Q: The target is a DUF3224 domain-containing protein from Vibrio, and the binder is a 94-residue minibinder.

Target sequence: MKSFSGEFTITAWDESTYVEREGGFKQSLATVTQNYRGGIEGAGEIQYLMCHQAADHAVFVGYEIITATIDGKAGCMVVQHNGKFEKGVASSQMVVVRDSGTGELQGVEGSGHFHAEESGRALYQFTLKFT

Starting binder sequence: ERERVERVAEEARERLAEALRKSSGSSSVSVRILSIREEEPGVWVVEFELSDGSEREYITVYLGENSVSAEFSNGQLFAKWFAAIFEFLNFLQQ

The predicted pose of the binder on its target:
Amino acid sequence: MKSFSGEFTITAWDESTYVEREGGFKQSLATVTQNYRGGIEGAGEIQYLMCHQAADHAVFVGYEIITATIDGKAGCMVVQHNGKFEKGVASSQMVVVRDSGTGELQGVEGSGHFHAEESGRALYQFTLKFT
Amino acid sequence: ERERVERVAEEARERLAEALRKSSGSSSVSVRILSIREEEPGVWVVEFELSDGSEREYITVYLGENSVSAEFSNGQLFAKWFAAIFEFLNFLQQ
Repeated sequence: MKSFSGEFTITAWDESTYVEREGGFKQSLATVTQNYRGGIEGAGEIQYLMCHQAADHAVFVGYEIITATIDGKAGCMVVQHNGKFEKGVASSQMVVVRDSGTGELQGVEGSGHFHAEESGRALYQFTLKFT
Repeated sequence: ERERVERVAEEARERLAEALRKSSGSSSVSVRILSIREEEPGVWVVEFELSDGSEREYITVYLGENSVSAEFSNGQLFAKWFAAIFEFLNFLQQ
């Protein structure tokens, strides 16, 4: 198991609401793209299924395809997100989907997380095992 | 509908400026609305320019009936603050 850390930045965010209730309760689908730097160099594309309980509270799940070079290995992998946004802080626990690795990432396993404060950068850390 | 979009765009501009001030720690920030246009029936596009005096970033916002989209020209200012983007998009959705 090796650790890989760094930051990501958002390049695009598209969100469509499919359930809306009074009081700000919503459910939506977001497609998000982002760039990774640091221990992972590449890009991610995510579909988040969002549940907004209020303007400052949400929970989300989703799948992200990461196309990157990690530890000198180029390929794709899929991670599963379980995250929340609460009073200006976003975070997610991530698990690499078994058998999702391609190219030089074939067989990759592991987990990760990201944390982003209102005025801070979005920081990630992955712990990965390669075949 | 144009008048409503112009009001939303001006409030969005103010929110972006406040967020940029908080994040940069500078009072020398600016946010300008570059354009507001209806690209398709019911789909409005608003372009913003953000600056902190040394870096610039452009945000393009698409407002639809039940959707919002944002594209960021680079990662130098607003686009690197995930939580702030989340709050901004929540505002744009209503």

Where does the binder sit?

A: Its fourth strand pairs with the target's strand around T11 to E15. Its second helix lies against a largely hydrophobic surface that includes target I10, W13, M50 and F85. All structures and outcomes here are computed by a structure prediction model rather than measured, and real binding may differ.

Q: Trial 1 swaps the binder's K to R at position 22, K to R at position 80 and L to Y at position 89. What happens?

A: K22 grazes target E118 and S119, K80 lies against the like-charged target R121, and L89 touches target W13. Predicted binding is far weaker. R22 forms a salt bridge with target E118, R80 reaches target T9 and A122, and Y89 hydrogen bonds to the W13 backbone, while binder S69 loses its hydrogen bond to target D14. These mostly added contacts don't explain the drop.

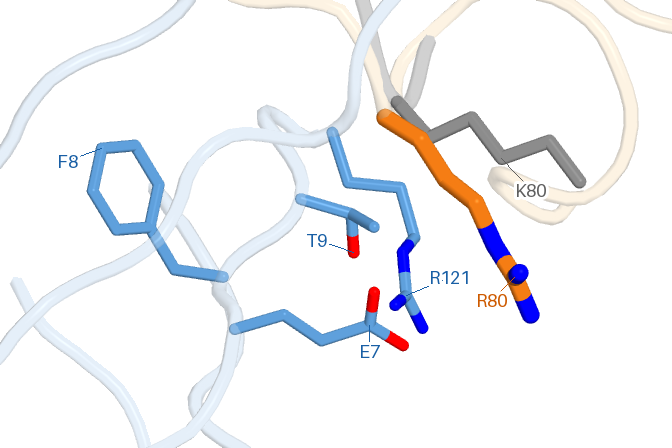
K to R at position 80 near target T9 and R121, with the old side chain gray, the new one orange and target residues blue. These views use one predicted model apiece and draw its polar contacts as dashes; the description keeps to bonds found in a majority of the models.

Q: Trial 2 makes F to W at position 86, E to I at position 87 and Q to N at position 93. How does it fare?

A: F86 nestles among target W13, M50, H52, A58 and F85. E87 touches target F85, and Q93 hydrogen bonds to target E15 and K26. The design comes out behind in the prediction. W86 loses H52 and A58, I87 stays on F85, and N93 trades E15 for target T17. Tryptophan may fit the pocket poorly, though no swap is isolated.

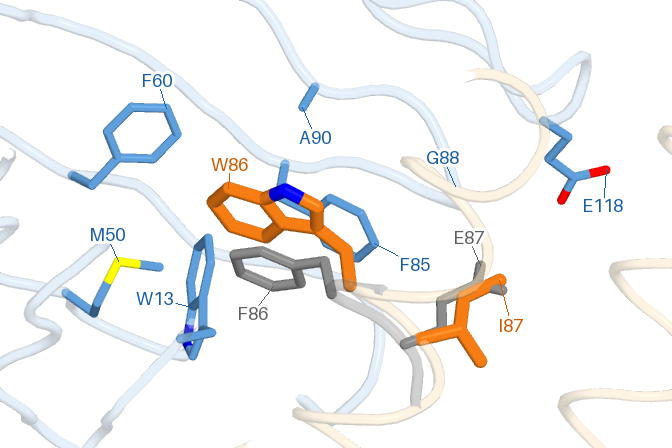
F to W at position 86 and E to I at position 87, near target W13, M50 and F85.

Q: And trial 3, N to I at position 90?

A: N90, in the second helix, hydrogen bonds to the backbone of target A55. The swap is predicted to impair binding greatly. Isoleucine touches target H52 and F85 but cannot make that bond, and binder A79 loses its backbone bond to target I10. Hydrophobic contact seems a poor substitute for the polar anchor.

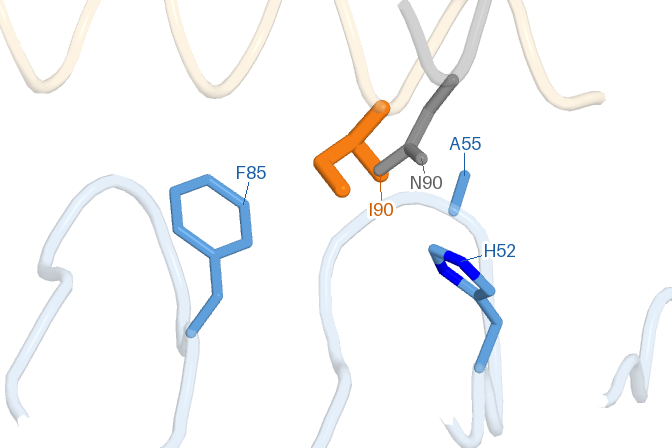
N to I at position 90, near target H52, A55 and F85.

Q: What about trial 4, with S to A at position 67, V to K at position 68 and N to Y at position 90?

A: S67 touches target S16, V68 pairs with the backbone of target E15, and N90 holds target A55. This scores far below the start. A67 makes little contact, K68 keeps the pairing, and Y90 spreads over target K26, H52, A54 and A55, bonding instead to the target's G24 backbone. Losing the A55 bond may matter again, but the other swaps could contribute.

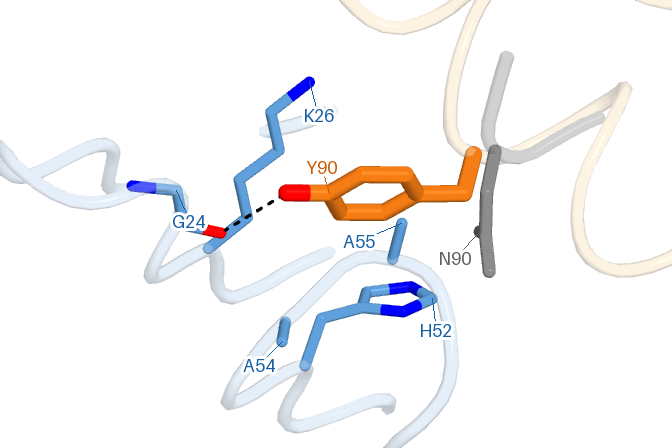
N to Y at position 90, near target G24, K26 and A55.

Q: Trial 5 is E to R at position 87. What follows?

A: E87 rests on target F85, close to the similarly negative target E118. Predicted binding is stronger, making this the best design so far. R87 forms a salt bridge with E118, so the likely gain is repulsion turned into attraction.

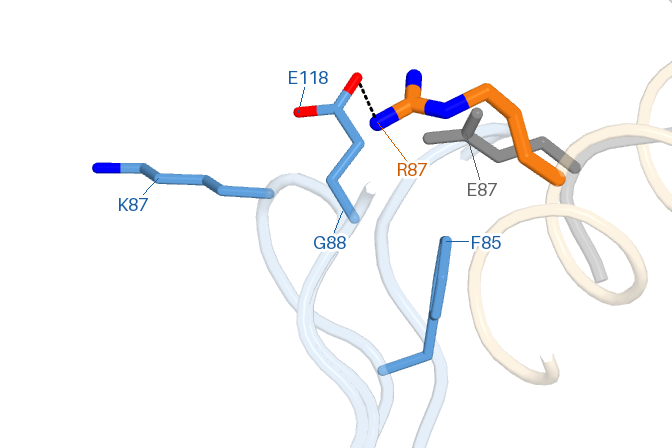
E to R at position 87, near target F85 and E118.

Q: With R87 carried forward, what does F to I at position 86 do in trial 6?

A: F86 fills the pocket of target W13, M50, H52, A58 and F85. The variant is far inferior by the score. Isoleucine keeps only W13 and F85, probably because its short, branched side chain cannot reach as deep as the ring.

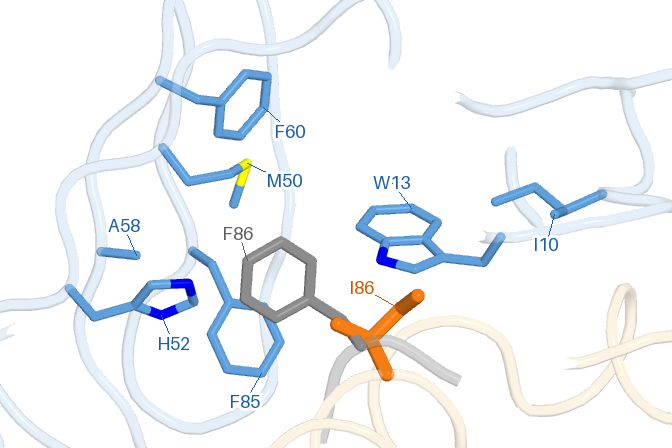
F to I at position 86, near target W13, M50, H52 and F85.

Q: Trial 7 combines F to I at position 78, R to P at position 87 and Q to L at position 93. Where does it land?

A: F78 has no lasting target contact, R87 pairs with target E118, and Q93 hydrogen bonds to target E15 and K26. It lands far behind in the prediction. I78 also lacks a partner, P87 touches target F85, and L93 rests on E15 without those bonds. The salt bridge is gone and proline may distort the helix, though the causes can't be separated.

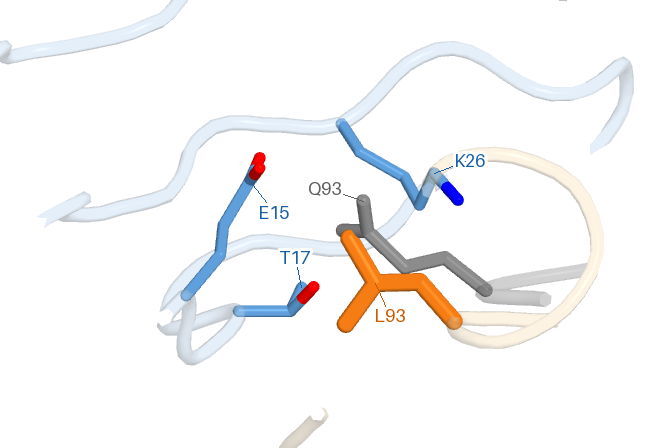
Q to L at position 93, near target E15, T17 and K26.

Q: How about R to N at position 87, in trial 8?

A: R87 makes the salt bridge to target E118. Asparagine scores below it. N87 still hydrogen bonds to E118, which suggests that a neutral partner is worth less here than a positive charge.

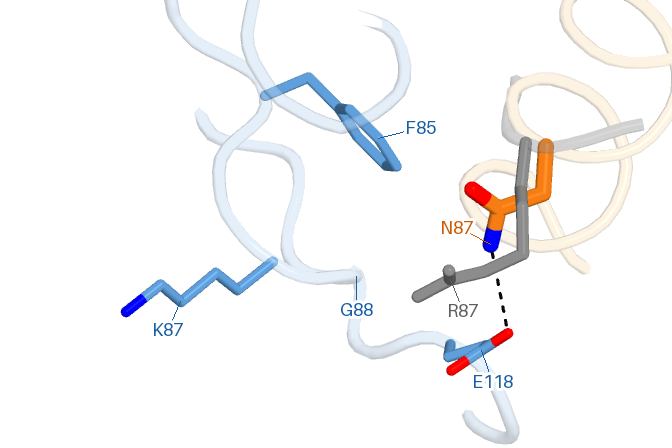
R to N at position 87, near target F85 and E118.

Q: Trial 9 swaps F to Q at position 72. What is the effect?

A: F72, on the fourth strand, covers target I10 and T11 and pairs with the T11 backbone. Predicted binding is much weaker. Glutamine keeps the T11 contacts but leaves I10, and binder A79 loses its backbone bond to I10 too. Strand pairing apparently needs hydrophobic cover beside it.

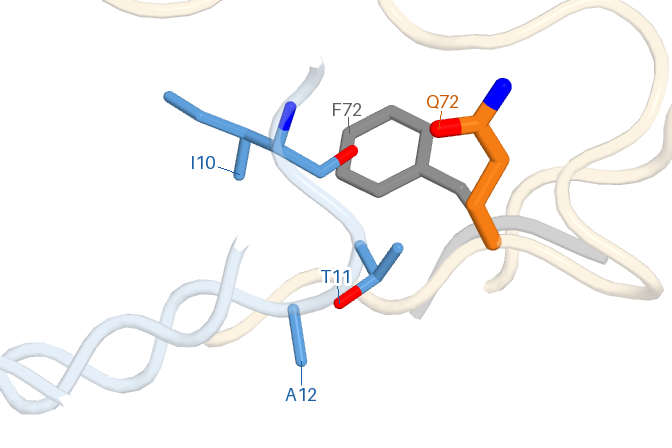
F to Q at position 72, near target I10, T11 and A12.

Q: And Q to Y at position 93, in trial 10?

A: Q93, near the end of the second helix, hydrogen bonds to target E15 and, through its own backbone, to target K26. Tyrosine scores far below it. Y93 keeps the K26 bond and bonds to target T17 and the E15 backbone. The original E15 bond may be more valuable, but the contacts don't clearly explain so large a loss.

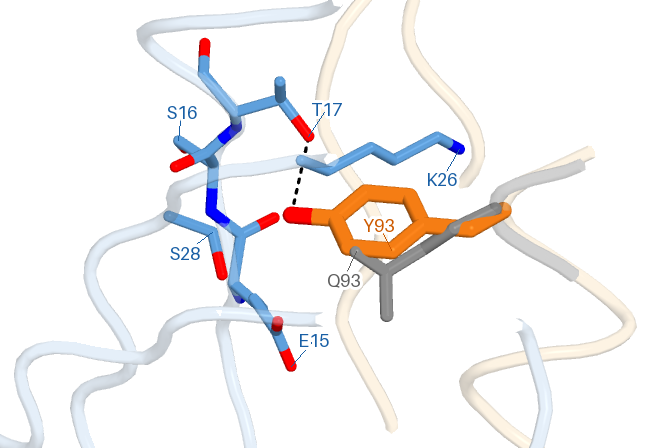
Q to Y at position 93, near target E15, T17 and K26.

Q: What comes of trial 11, K to L at position 80?

A: In the best design so far, this loop lysine touches target T9. The swap is predicted to impair binding severely. Leucine lies against target R121 instead, and binder Q93 loses its packing against target E15. A hydrophobic side chain may be ill suited to these polar surroundings.

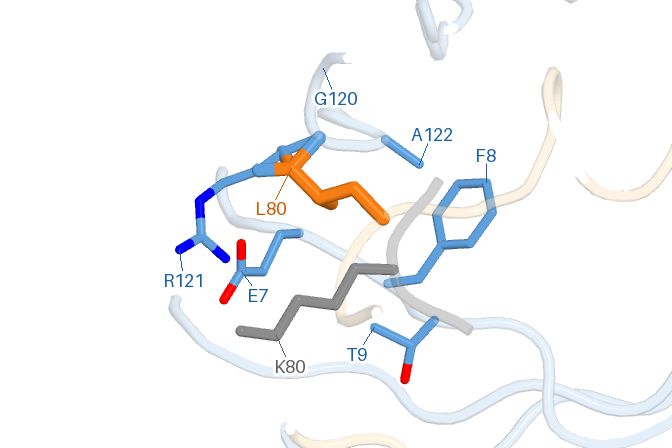
K to L at position 80, near target T9 and R121.

Q: Trial 12 is F to N at position 86. How does that go?

A: F86 occupies the pocket around target W13, M50 and F85. The design comes out far behind in the prediction. Its placement on the target is too uncertain to describe contacts. A small polar residue would presumably leave the hydrophobic pocket unfilled.

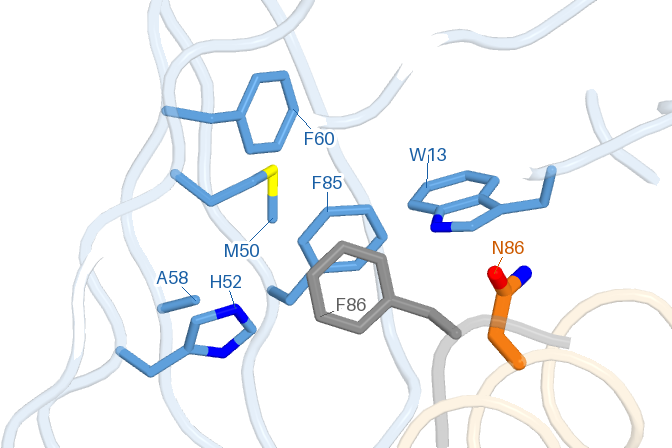
F to N at position 86, with target W13, M50 and F85.

Q: What does trial 13, S to R at position 67, bring?

A: S67 sits on the fourth strand against target S16. The swap is predicted to improve binding and joins R87 in the best design so far. R67 forms a salt bridge with target D14, plausibly reinforcing the paired strands. Binder Q93 also now bonds to target K26 through its side chain instead of its backbone.

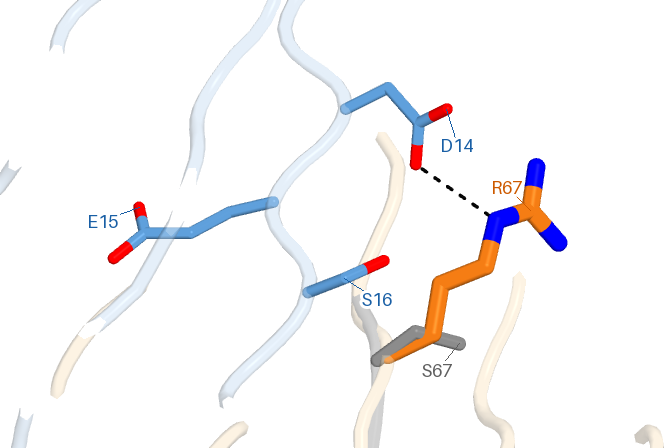
S to R at position 67, near target D14, E15 and S16.

Q: And trial 14, K to G at position 80?

A: K80 now touches both target T9 and R121, despite sharing a charge with the latter. Glycine is inferior by the score. It makes a backbone bond with target A122 but gives up the side chain packing, and it may leave the loop too flexible.

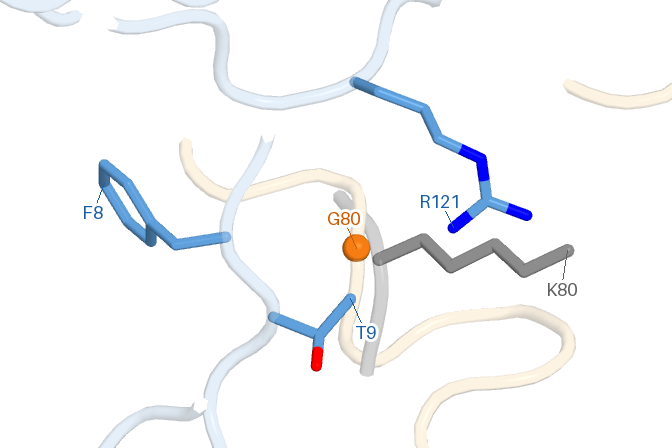
K to G at position 80, near target F8, T9 and R121.

Q: Trial 15 has F to Y at position 82, A to I at position 83 and L to F at position 89. What is the result?

A: F82 sits among target F8, I10, W13, A90 and F114, while A83 touches target E118 and L89 touches W13. Predicted binding is far weaker. Y82 keeps its neighbours and adds target A116, I83 meets many more, including target F85 and G88, and F89 stays on W13. Binder F86 loses W13, however, so the combined bulk may crowd the helix out of position.

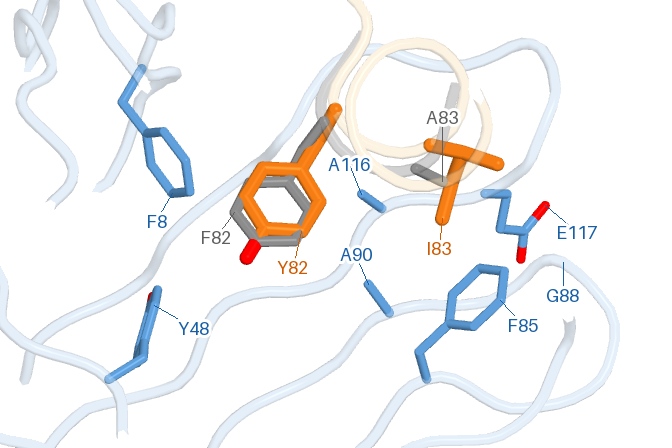
F to Y at position 82 and A to I at position 83, near target F8, F85 and A116.

Q: What about E to D at position 57, in trial 16?

A: E57, on the binder's third strand, makes no persistent contact with the target. The variant scores below the best design so far. D57 makes none either, and although binder Q93 loses its bond to target K26, the contacts offer no direct explanation.

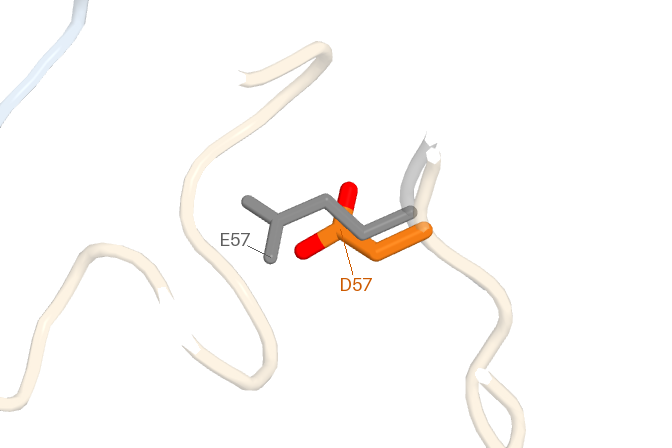
E to D at position 57, with no target residue close enough to draw.

Q: Trial 17 swaps F to Q at position 86. How does it compare?

A: F86 still touches target W13, M50, H52, A58 and F85. Glutamine comes out far behind in the prediction. Like isoleucine, it retains only W13 and F85, again suggesting that the pocket needs a hydrophobic group of the ring's size and shape.

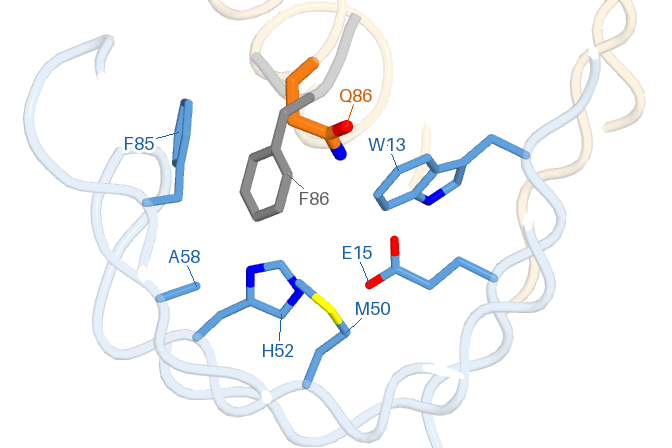
F to Q at position 86, near target W13, M50, H52 and F85.

Q: Trial 18 makes W to Q at position 81, I to A at position 85 and L to I at position 89. What happens?

A: W81 touches target G120, binder I85 touches target I10, and L89 touches target W13. The combination is superior by the score and becomes the best design so far. Q81 rests on target S119, A85 only brushes I10, and I89 reaches target E15 as well as W13. Binder K22 also gains a salt bridge with target E118. Less bulk may let the binder settle better, but no single swap can take the credit.

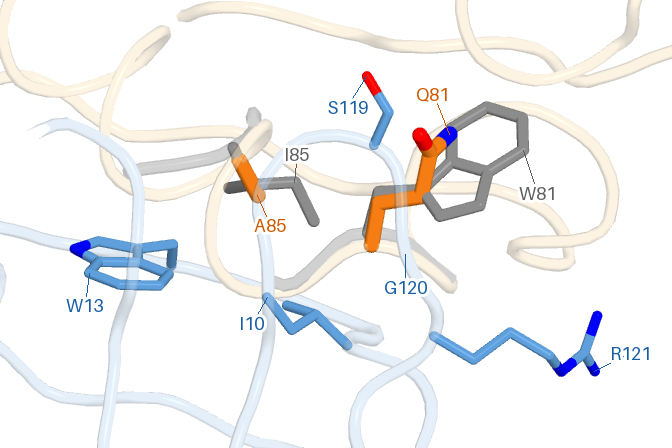
W to Q at position 81 and I to A at position 85, near target I10, S119 and G120.

Q: And trial 19, with F to M at position 86, R to Q at position 87 and I to V at position 89?

A: F86 fills its pocket, now including target F60, R87 pairs with target E118, and I89 touches target W13 and E15. Predicted binding is weaker. M86 misses target H52 and A58, Q87 exchanges the salt bridge for contact with target F85, and V89 keeps the same partners. Either the looser pocket fit or the lost charge could be responsible.

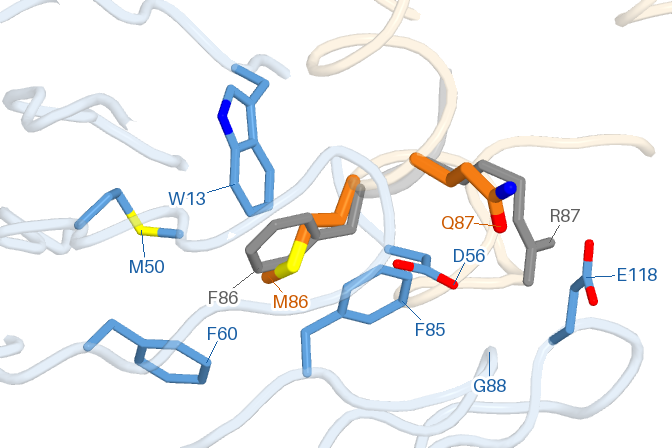
F to M at position 86 and R to Q at position 87, near target W13, F85 and E118.

Q: Which design is best overall?

A: The one from trial 18, which scores far above the start and has a confidently predicted interface. It carries S to R at position 67, W to Q at position 81, I to A at position 85, E to R at position 87 and L to I at position 89.

Final binder sequence: ERERVERVAEEARERLAEALRKSSGSSSVSVRILSIREEEPGVWVVEFELSDGSEREYITVYLGENRVSAEFSNGQLFAKQFAAAFRFINFLQQ

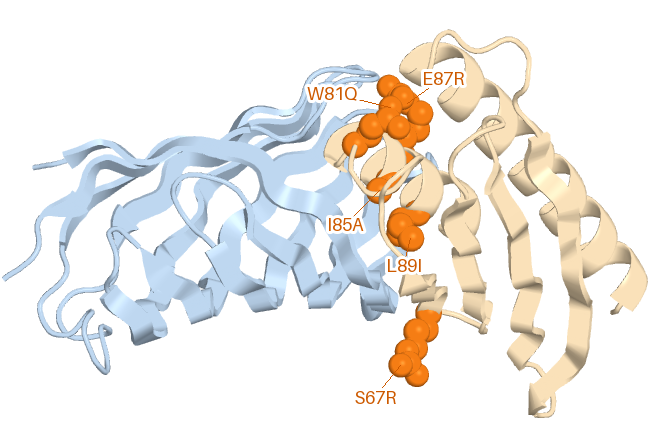
The whole final complex, with the target pale blue, the binder pale orange and side chains that differ from the start as orange spheres.

Q: So what does this target want from a binder?

A: The predictions favor backbone pairing from binder positions 66 to 72 along target T11 to T17, with F72 covering target I10. On the helix, they favor phenylalanine at 86 in the pocket of target W13, M50, H52, A58 and F85, where every replacement tried falls behind. Binder F82 fills the neighbouring hydrophobic patch, though it is never swapped alone.

Around that core, they favor arginines at binder positions 67 and 87, facing target D14 and E118. They also favor keeping binder N90 for the target's A55 backbone, Q93 for target E15, and K80 in the loop. Binder Q81, A85 and I89 are favored as a set.

The predictions argue against negative charge facing target E118, polar replacements at binder positions 72 and 86, hydrophobic or aromatic replacements at 90 and 93, and enlarging 82, 83 and 89 together. Touching more of the target does not by itself strengthen predicted binding, and matching its shape and charge appears to matter more.